# Mutations in a minibinder against ribosomal protein bS6

The target was bS6, a protein of the small ribosomal subunit, from a bacterium of the Terrabacteria group. The site lay across several β-strands and their adjoining loops, a surface of mixed hydrophobic and charged side chains.

Target sequence: MRKYEIMYILKADLDEAAREAEMKNIQDLLEENGGKVKNTDLKLGLRDLAYPIKKLTKGFYVVLKVDADESTLFEFNRRIKINPAVLRHLVTVDQQ

The binder was a helical protein of 90 residues.

Starting sequence: SARERMLRRAERLIRKAVKELWKGGKKYIREFAKSGAQAKRALKETKEALKKQSKELRKEVKKAANMKEAGILITAFMLEMIAHPEELVA

In silico complex, binder last:
């Protein structure tokens, strides 16, 4: 088990209920596969993208602190790549 | 001061991030560009975008309260700037 930081960007055109449902689905995905979501940080929130992604100029940023192993991250990466609501994601080792 | 040390550390991380994004962008352009002209155009646009967006990032980092906030901003910058084949060679 290692500590990770996961940042992902949701489509800005999701309404609040849809956005909350996607955030829950992503948390459930991690937890169902042996991960433990320790923190969800929404301080960046809705933000202008540096350049358009799929013609969208804004995205909603979510930062997770997650305890996970390789199998958790493998399934997370596989599933998040095909999620149409997620524009981009990045997993880094949390050294803090 | 502690503030000055934080800003110097953040600047080192920004420079490292830009270097890594440039290396990654060049790799994607080499693999996916359809012509030399397209490759040249994509490289120029990538370099200009990195210069512009890193300047904006530095402004945001100057407002960050601590290194944790600066780190999150730098990570967001990397995620926004990561090369994507469709965006580089469209």
């Amino acid at each position: 088990m290692r500590k990770y930081e996961i940042m992902y960007i949701l489509k800005a055109d999701l309404d609040e209920a849809a956005r909350e449902a996607e955030m829950k689905n992503i948390q459930d995905l991690l937890e169902e596969n042996g991960g433990k979501v320790k923190n969800t940080d929404l301080k960046l929130g809705l933000r202008d993208l540096a350049y358009p992604i799929k013609k969208l100029t804004k995205g909603f940023y979510v930062v997770l602190k997650v305890d996970a192993d390789e199998s958790t991250l493998f399934e997370f990466n596989r599933r998040i790549k095909i999620n149409p609501a997620v524009l981009r994601h990045l997993v880094t080792v949390d050294q803090q | 001061s502690a503030r000055e040390r934080m800003l110097r550390r953040a600047e080192r991380l920004i420079r490292k991030a830009v270097k890594e994004l440039w290396k990654g962008g060049k790799k994607y352009i080499r693999e996916f560009a359809k012509s030399g002209a397209q490759a040249k155009r994509a490289l120029k646009e990538t370099k200009e975008a990195l210069k512009k967006q890193s300047k904006e990032l530095r402004k945001e980092v100057k407002k960050a309260a601590n290194m944790k906030e600066a780190g999150i901003l730098i990570t967001a910058f990397m995620l926004e700037m990561i090369a994507h084949p469709e965006e580089l060679v469209a």

Every structure and binding effect described here was predicted by computation, not measured. Each mutant was made from, and compared with, the best design up to that point, called the parent.

## Glu60Arg, Leu79Lys and Glu80Pro

Binder Glu60, in helix 2, formed a salt bridge with target Arg47. In helix 3, Leu79 lay against target Met7, Ile9, Arg88 and His89, while Glu80 paired with target Arg47 and hydrogen-bonded to Tyr61.

The mutant came out far behind in the prediction, with no reliable binding pose. Each mutation offered a plausible cause: a reversed charge, a charge among hydrophobic groups, and a helix-disrupting proline.

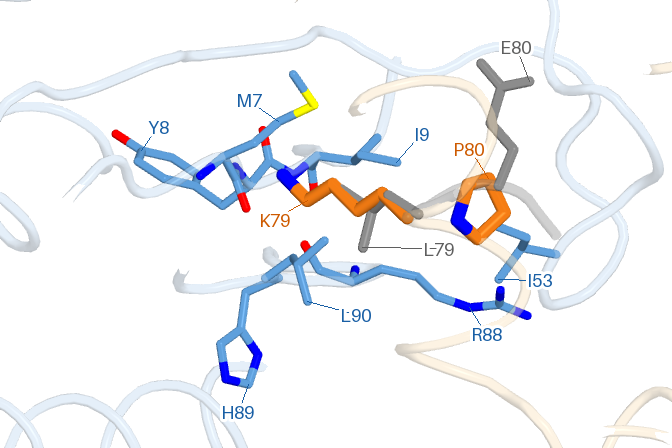
Glu80Pro and Leu79Lys near target Met7, Ile9 and Arg88, with old side chains gray, new ones orange and target residues blue. In every panel, a dashed line is a polar contact in that particular model; the text goes by what most predictions agree on, which may be fewer bonds.

## Met81Glu

Met81, in binder helix 3, rested against target Tyr51. With glutamate there, the binder was predicted to bind far more weakly and could not be placed with confidence. A carboxylate was probably a poor substitute for a nonpolar side chain beside that aromatic ring.

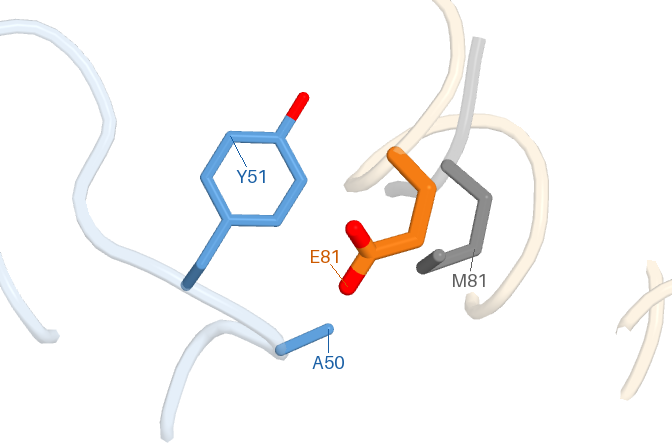
Met81Glu beside target Ala50 and Tyr51.

## Ala76Leu, Ile82Ser and Glu87Val

In helix 3, Ala76 sat against target Met7 and Tyr61. Target Arg88 was held by a backbone hydrogen bond from binder Ile82 and a salt bridge from Glu87.

This combination fell far behind in the prediction, and its pose was uncertain. Leucine may have been too large for the alanine's space, although removing the salt bridge could also have mattered.

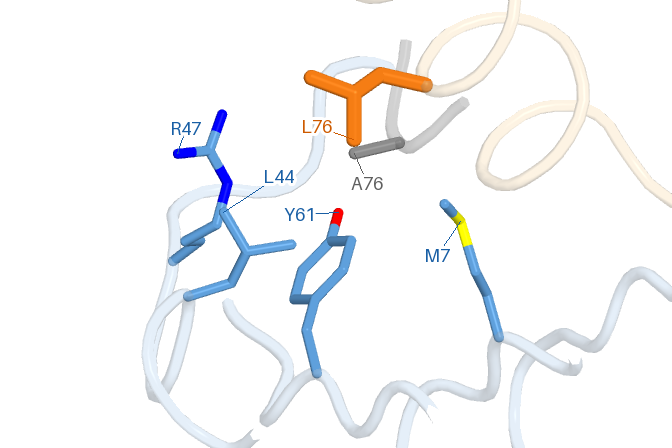
Ala76Leu among target Met7, Leu44, Arg47 and Tyr61.

## Gln53Glu, Ala65Lys and Thr75Ile

Gln53 in helix 2 touched target Ala50, and Thr75 in helix 3 touched target Met7. Ala65, in a binder loop, had no lasting contact.

Predicted binding was far weaker, and no dependable complex emerged. This mutant alone could not show which mutation was responsible.

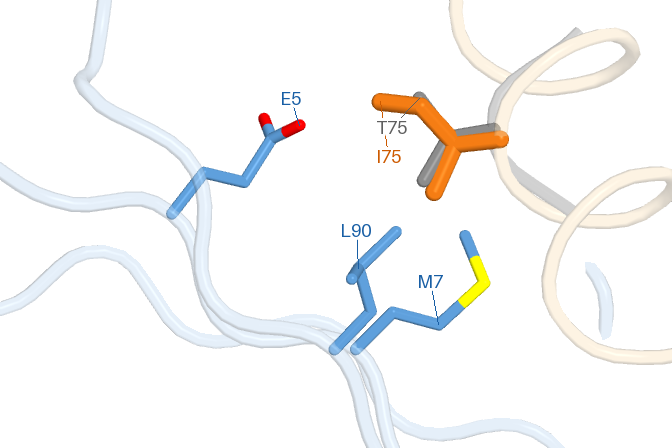
Thr75Ile near target Glu5, Met7 and Leu90.

## Glu4Lys and Ala65Lys

Neither Glu4, in binder helix 1, nor Ala65 made steady contact with the target. The mutant came out about level in the prediction and was not kept. The lysines also found no steady partner, which made Ala65Lys an unlikely cause of the preceding loss.

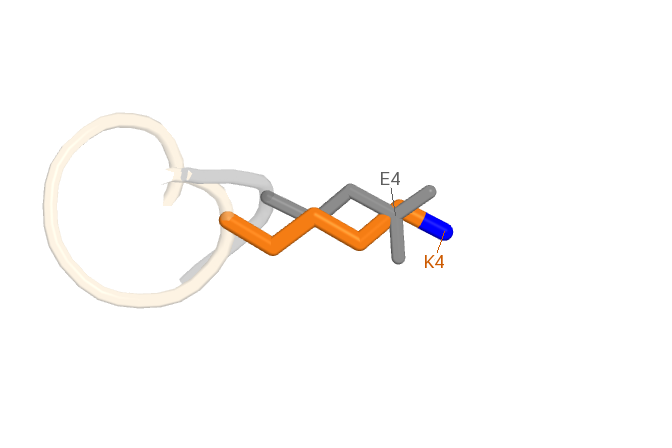
Glu4Lys, with no target residue near enough to be drawn.

## Gln53Glu, Lys63Arg and Thr75Met

Binder Gln53 and Thr75 touched target Ala50 and Met7, respectively, while Lys63 in helix 2 had no regular partner. Predicted binding was essentially unchanged, and the starting design remained the parent.

Glu53 still met target Ala50, and Met75 reached target Glu5, Ile6, Met7 and Leu90 without a net benefit. Since Gln53Glu and Ala65Lys had now each been tolerated, Thr75Ile became the likeliest cause of the earlier loss. Perhaps isoleucine put too much bulk close to the helix.

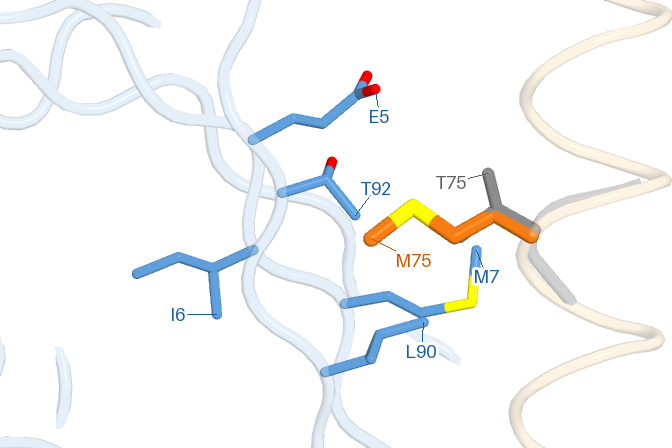
Thr75Met with target Glu5, Ile6, Met7, Leu90 and Thr92.

## Leu79Val

Binder Leu79 contacted target Met7, Ile9, Arg88 and His89, and made a backbone hydrogen bond to Arg88. The valine mutant came out ahead in the prediction and became the parent.

Val79 kept those neighbours and added target Leu90, although the backbone hydrogen bonds from binder positions 79 and 82 to target Arg88 disappeared. The shorter side chain may have let the helix settle differently against the strands.

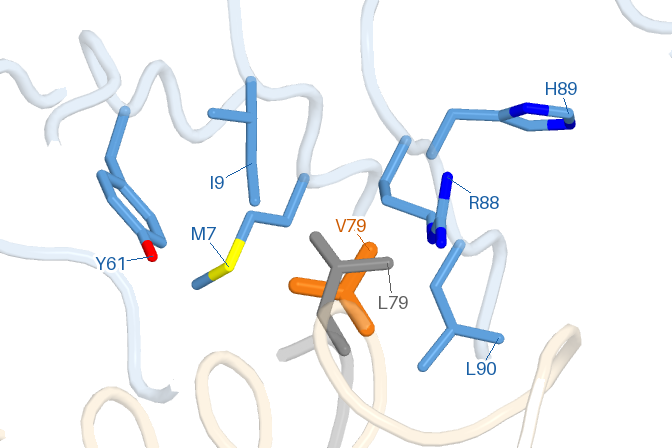
Leu79Val among target Met7, Ile9, Arg88, His89 and Leu90.

## Leu73Glu and Leu88Arg

In binder helix 3, Leu73 only grazed target Leu44 and Arg47, and Leu88 had no stable contact. The mutant was predicted to bind more weakly.

Glu73 gained a salt bridge to target Arg47, but binder Glu60 lost its own. The binder's new Arg88 lay against target Tyr51 and hydrogen-bonded to it, yet also approached the target's Arg88. One salt bridge had apparently just replaced another, while the two arginines may have repelled each other.

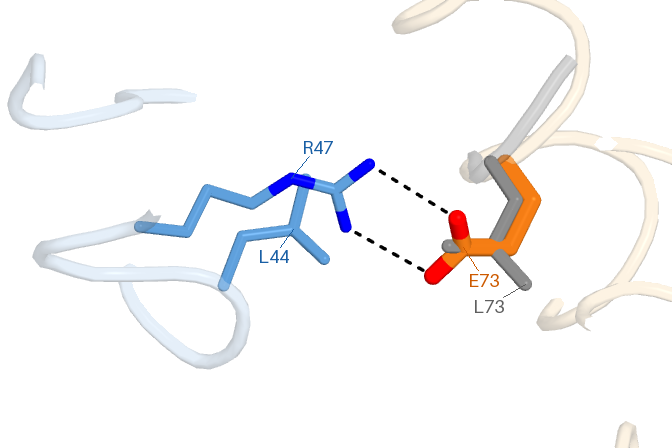
Leu73Glu beside target Leu44 and Arg47.

## Lys68Arg and Ile72Val

Early in helix 3, Lys68 sat near the like charge of target Lys43, and Ile72 leaned on target Leu44. The prediction put this mutant about level with the parent, which was retained.

Arg68 formed a salt bridge with target Asp41, and Val72 still reached target Leu44. Either both effects were small, or they offset each other.

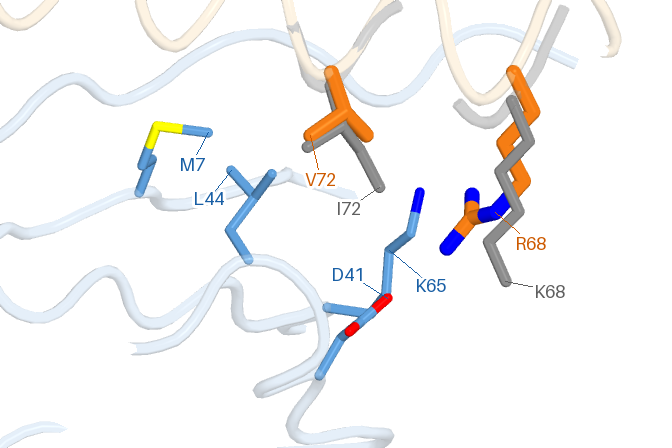
Ile72Val and Lys68Arg near target Met7, Asp41, Leu44 and Lys65.

## Leu73Asp, Glu80Leu and Met81Val

Binder Leu73 brushed target Leu44 and Arg47, and Met81 touched target Tyr51. In this parent, Glu80 lay against target Ala50 and Tyr61, with a hydrogen bond to Tyr61 and a backbone hydrogen bond to Tyr51.

The mutant came out far behind in the prediction and had no trustworthy pose. Leucine could not reproduce glutamate's side-chain hydrogen bonding, a plausible cause that was not separated from the other mutations.

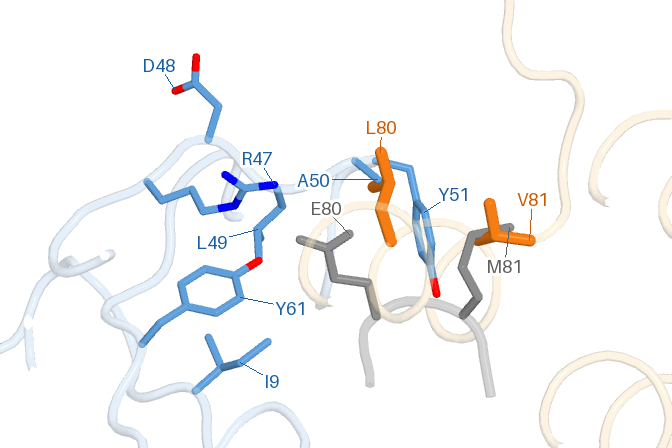
Glu80Leu and Met81Val near target Arg47, Ala50, Tyr51 and Tyr61.

## Glu87Arg and Leu88Pro

Near the binder's C-terminus, Glu87 paired with target Arg88, while binder Leu88 had no consistent partner. Predicted binding hardly changed, and neither mutation was carried forward.

Arg87 lay against target Tyr51, perhaps making up for the lost salt bridge. Pro88 made no steady contact and was probably tolerated because little helix remained to disturb.

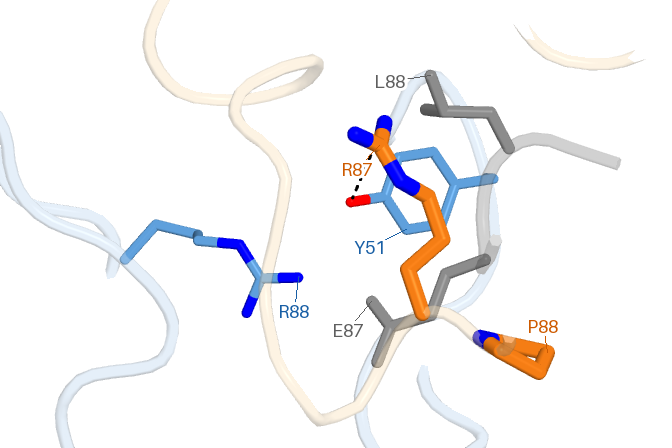
Glu87Arg and Leu88Pro with target Tyr51 and Arg88.

## Leu73Lys and Glu87Asp

Binder Leu73 lightly touched target Leu44 and Arg47, and Glu87 formed its salt bridge with target Arg88. This pair of mutations came out behind in the prediction.

Asp87 preserved the bridge and binder Glu86 added another, while Lys73 had no steady contact. Lysine may have been unfavourable near target Arg47, but the contacts did not clearly explain the loss.

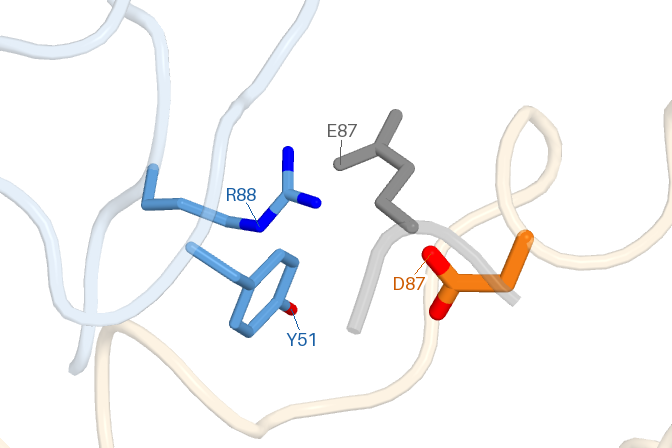
Glu87Asp near target Tyr51 and Arg88, with the old binder superimposed on the new pose.

## Ile72Leu, Val79Leu and His84Tyr

Along helix 3, Ile72 touched target Leu44, Val79 occupied the patch around target Met7 and Ile9, and His84 rested on target Arg88. The mutant was predicted to bind far more tightly, and all three mutations passed into the new parent.

Leu72 met target Val63, and Leu79 kept valine's neighbours. Tyr84 took over from binder Met81 against target Tyr51, while binder Ala83 gained contact with target Arg88. Packing between the two tyrosines was an attractive explanation, though its contribution was not isolated.

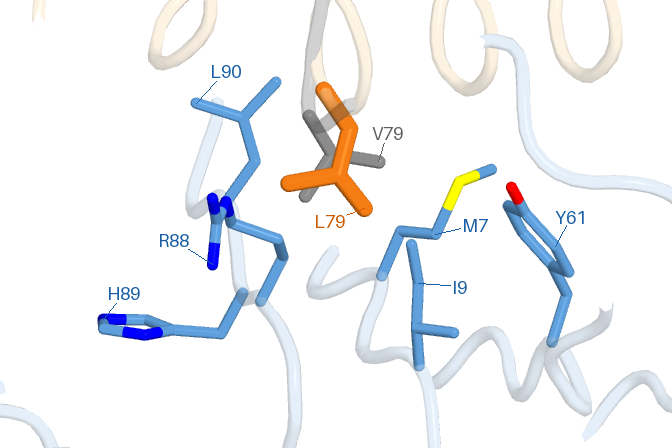
Val79Leu among target Met7, Ile9, Arg88, His89 and Leu90.

## Leu79Tyr, Ala83Val and Glu87Thr

Binder Leu79 sat among target Met7, Ile9, Arg88, His89 and Leu90. Binder Ala83 touched target Arg88, and Glu87 paired with its charge.

The prediction placed the mutant far behind, without a well-defined pose. Larger side chains at 79 and 83 may have crowded the interface. Loss of the salt bridge seemed a less likely cause, since an earlier mutant had tolerated it.

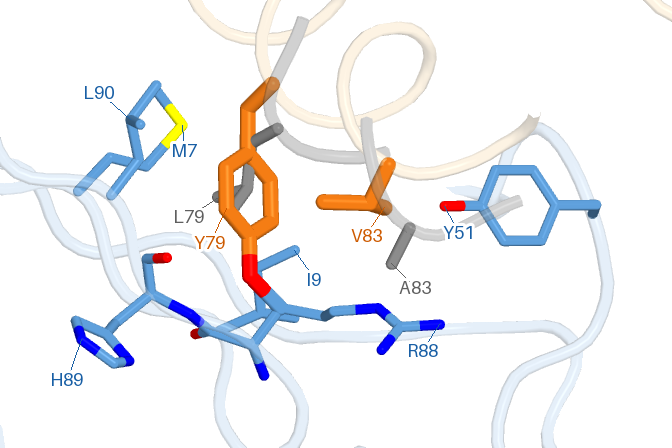
Leu79Tyr and Ala83Val near target Met7, Ile9, Tyr51 and Arg88.

## Leu72Ile and Thr75Phe

Binder Leu72 contacted target Val63, and Thr75 reached only target Met7. This mutant was predicted to bind more tightly and replaced the parent.

Ile72 returned to target Leu44, and Phe75 spread across target Glu5, Ile6, Met7, Leu90 and Thr92. Binder Glu80 gained a hydrogen bond to the backbone of target Ala50. A flat, rigid ring may have covered the strands better than methionine or isoleucine, although those had been tried with other mutations in a different parent.

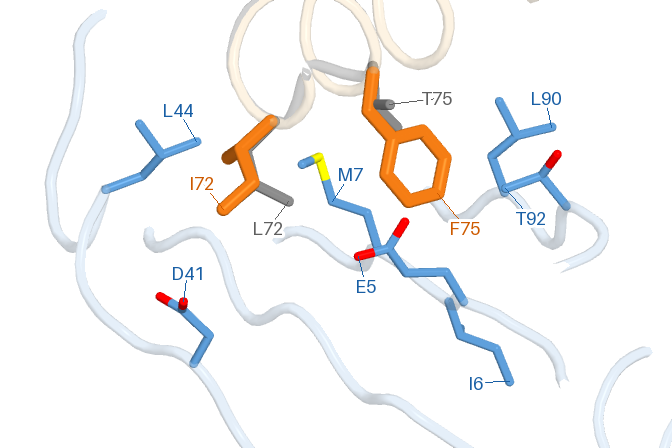
Thr75Phe and Leu72Ile with target Glu5, Ile6, Met7, Leu44, Leu90 and Thr92.

## Ile72Leu, Ile82Gln and Tyr84Ser

Binder Ile72 lay against target Leu44, Ile82 skimmed target Leu90, and Tyr84 met target Tyr51. The mutant came out far behind in the prediction.

Leu72 touched target Leu44 and Val63, Gln82 hydrogen-bonded to the backbone of target His89, and binder Glu80 gained a salt bridge with target Arg47. Ser84, however, only grazed target Arg88. Losing the tyrosine pair probably outweighed the new contacts, though Ile82Gln could have shared the blame.

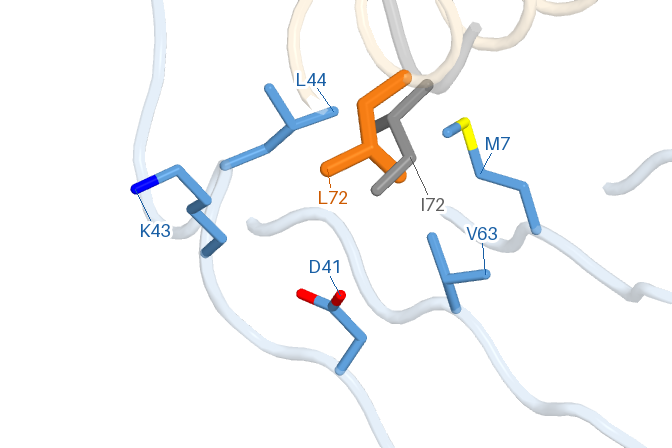
Ile72Leu among target Met7, Asp41, Lys43, Leu44 and Val63.

## Met78Lys and Tyr84His

In helix 3, Met78 made glancing contact with target Leu90, and Tyr84 rested on target Tyr51. The mutant was predicted to bind far more weakly.

Lys78 stayed at the fringe of target Leu90. His84 turned to target Arg88 and hydrogen-bonded to it, while binder Ala83 lost its contact there. Binder Glu80 exchanged its bond to the backbone of target Ala50 for a salt bridge with Arg47. The result again suggested a preference for tyrosine at 84, although the new charge at 78 may also have hurt.

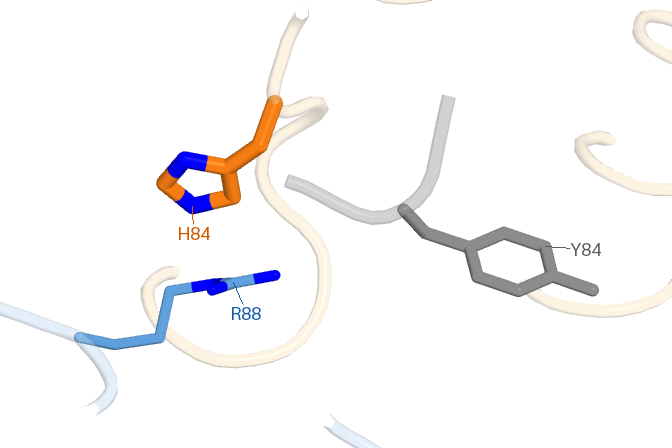
Tyr84His beside target Arg88, with the old binder superimposed on the new pose.

## The final design

The best design was the mutant made by Leu72Ile and Thr75Phe, which was predicted to bind far more tightly than the start and had a confidently modelled interface. Because positions 72 and 79 had reverted, its only net mutations were Thr75Phe and His84Tyr.

Final sequence: SARERMLRRAERLIRKAVKELWKGGKKYIREFAKSGAQAKRALKETKEALKKQSKELRKEVKKAANMKEAGILIFAFMLEMIAYPEELVA

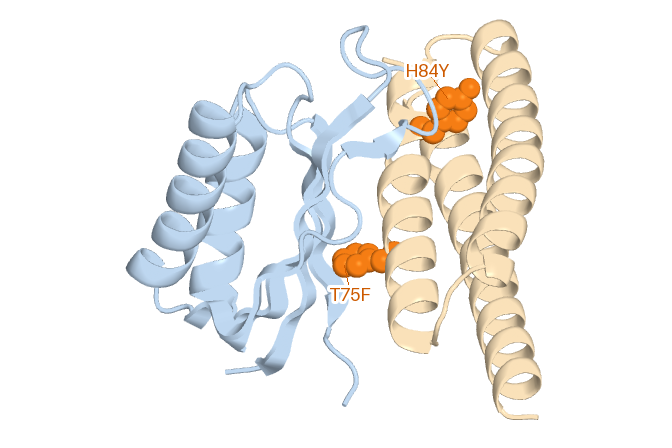
The final complex, with the target pale blue, the binder pale orange and side chains that differ from the start as orange spheres.

## What this target wanted from a binder

The predictions favoured a helix 3 that laid nonpolar side chains across the target's strands. This meant an aliphatic residue at 72 near target Leu44, phenylalanine at 75 over target Met7 and Leu90, and leucine or valine at 79 beside target Ile9. Alanine appeared to suit the close approaches at 76 and 83.

At the target's Ala50–Tyr51 loop, they favoured a hydrogen-bonding glutamate at binder position 80 and tyrosine at 84. Around the edge, binder Glu60, Lys68, Glu69 and Glu87 paired with target Arg47, Asp41, Lys43 and Arg88, respectively, though a new salt bridge was no guarantee of tighter predicted binding.

The clearest thing to avoid was glutamate at binder position 81, which was tested alone. Combined mutations also argued against isoleucine at 75, charges at 73, lysine or tyrosine at 79, added bulk at 76 or 83, and replacing Glu80 or Tyr84.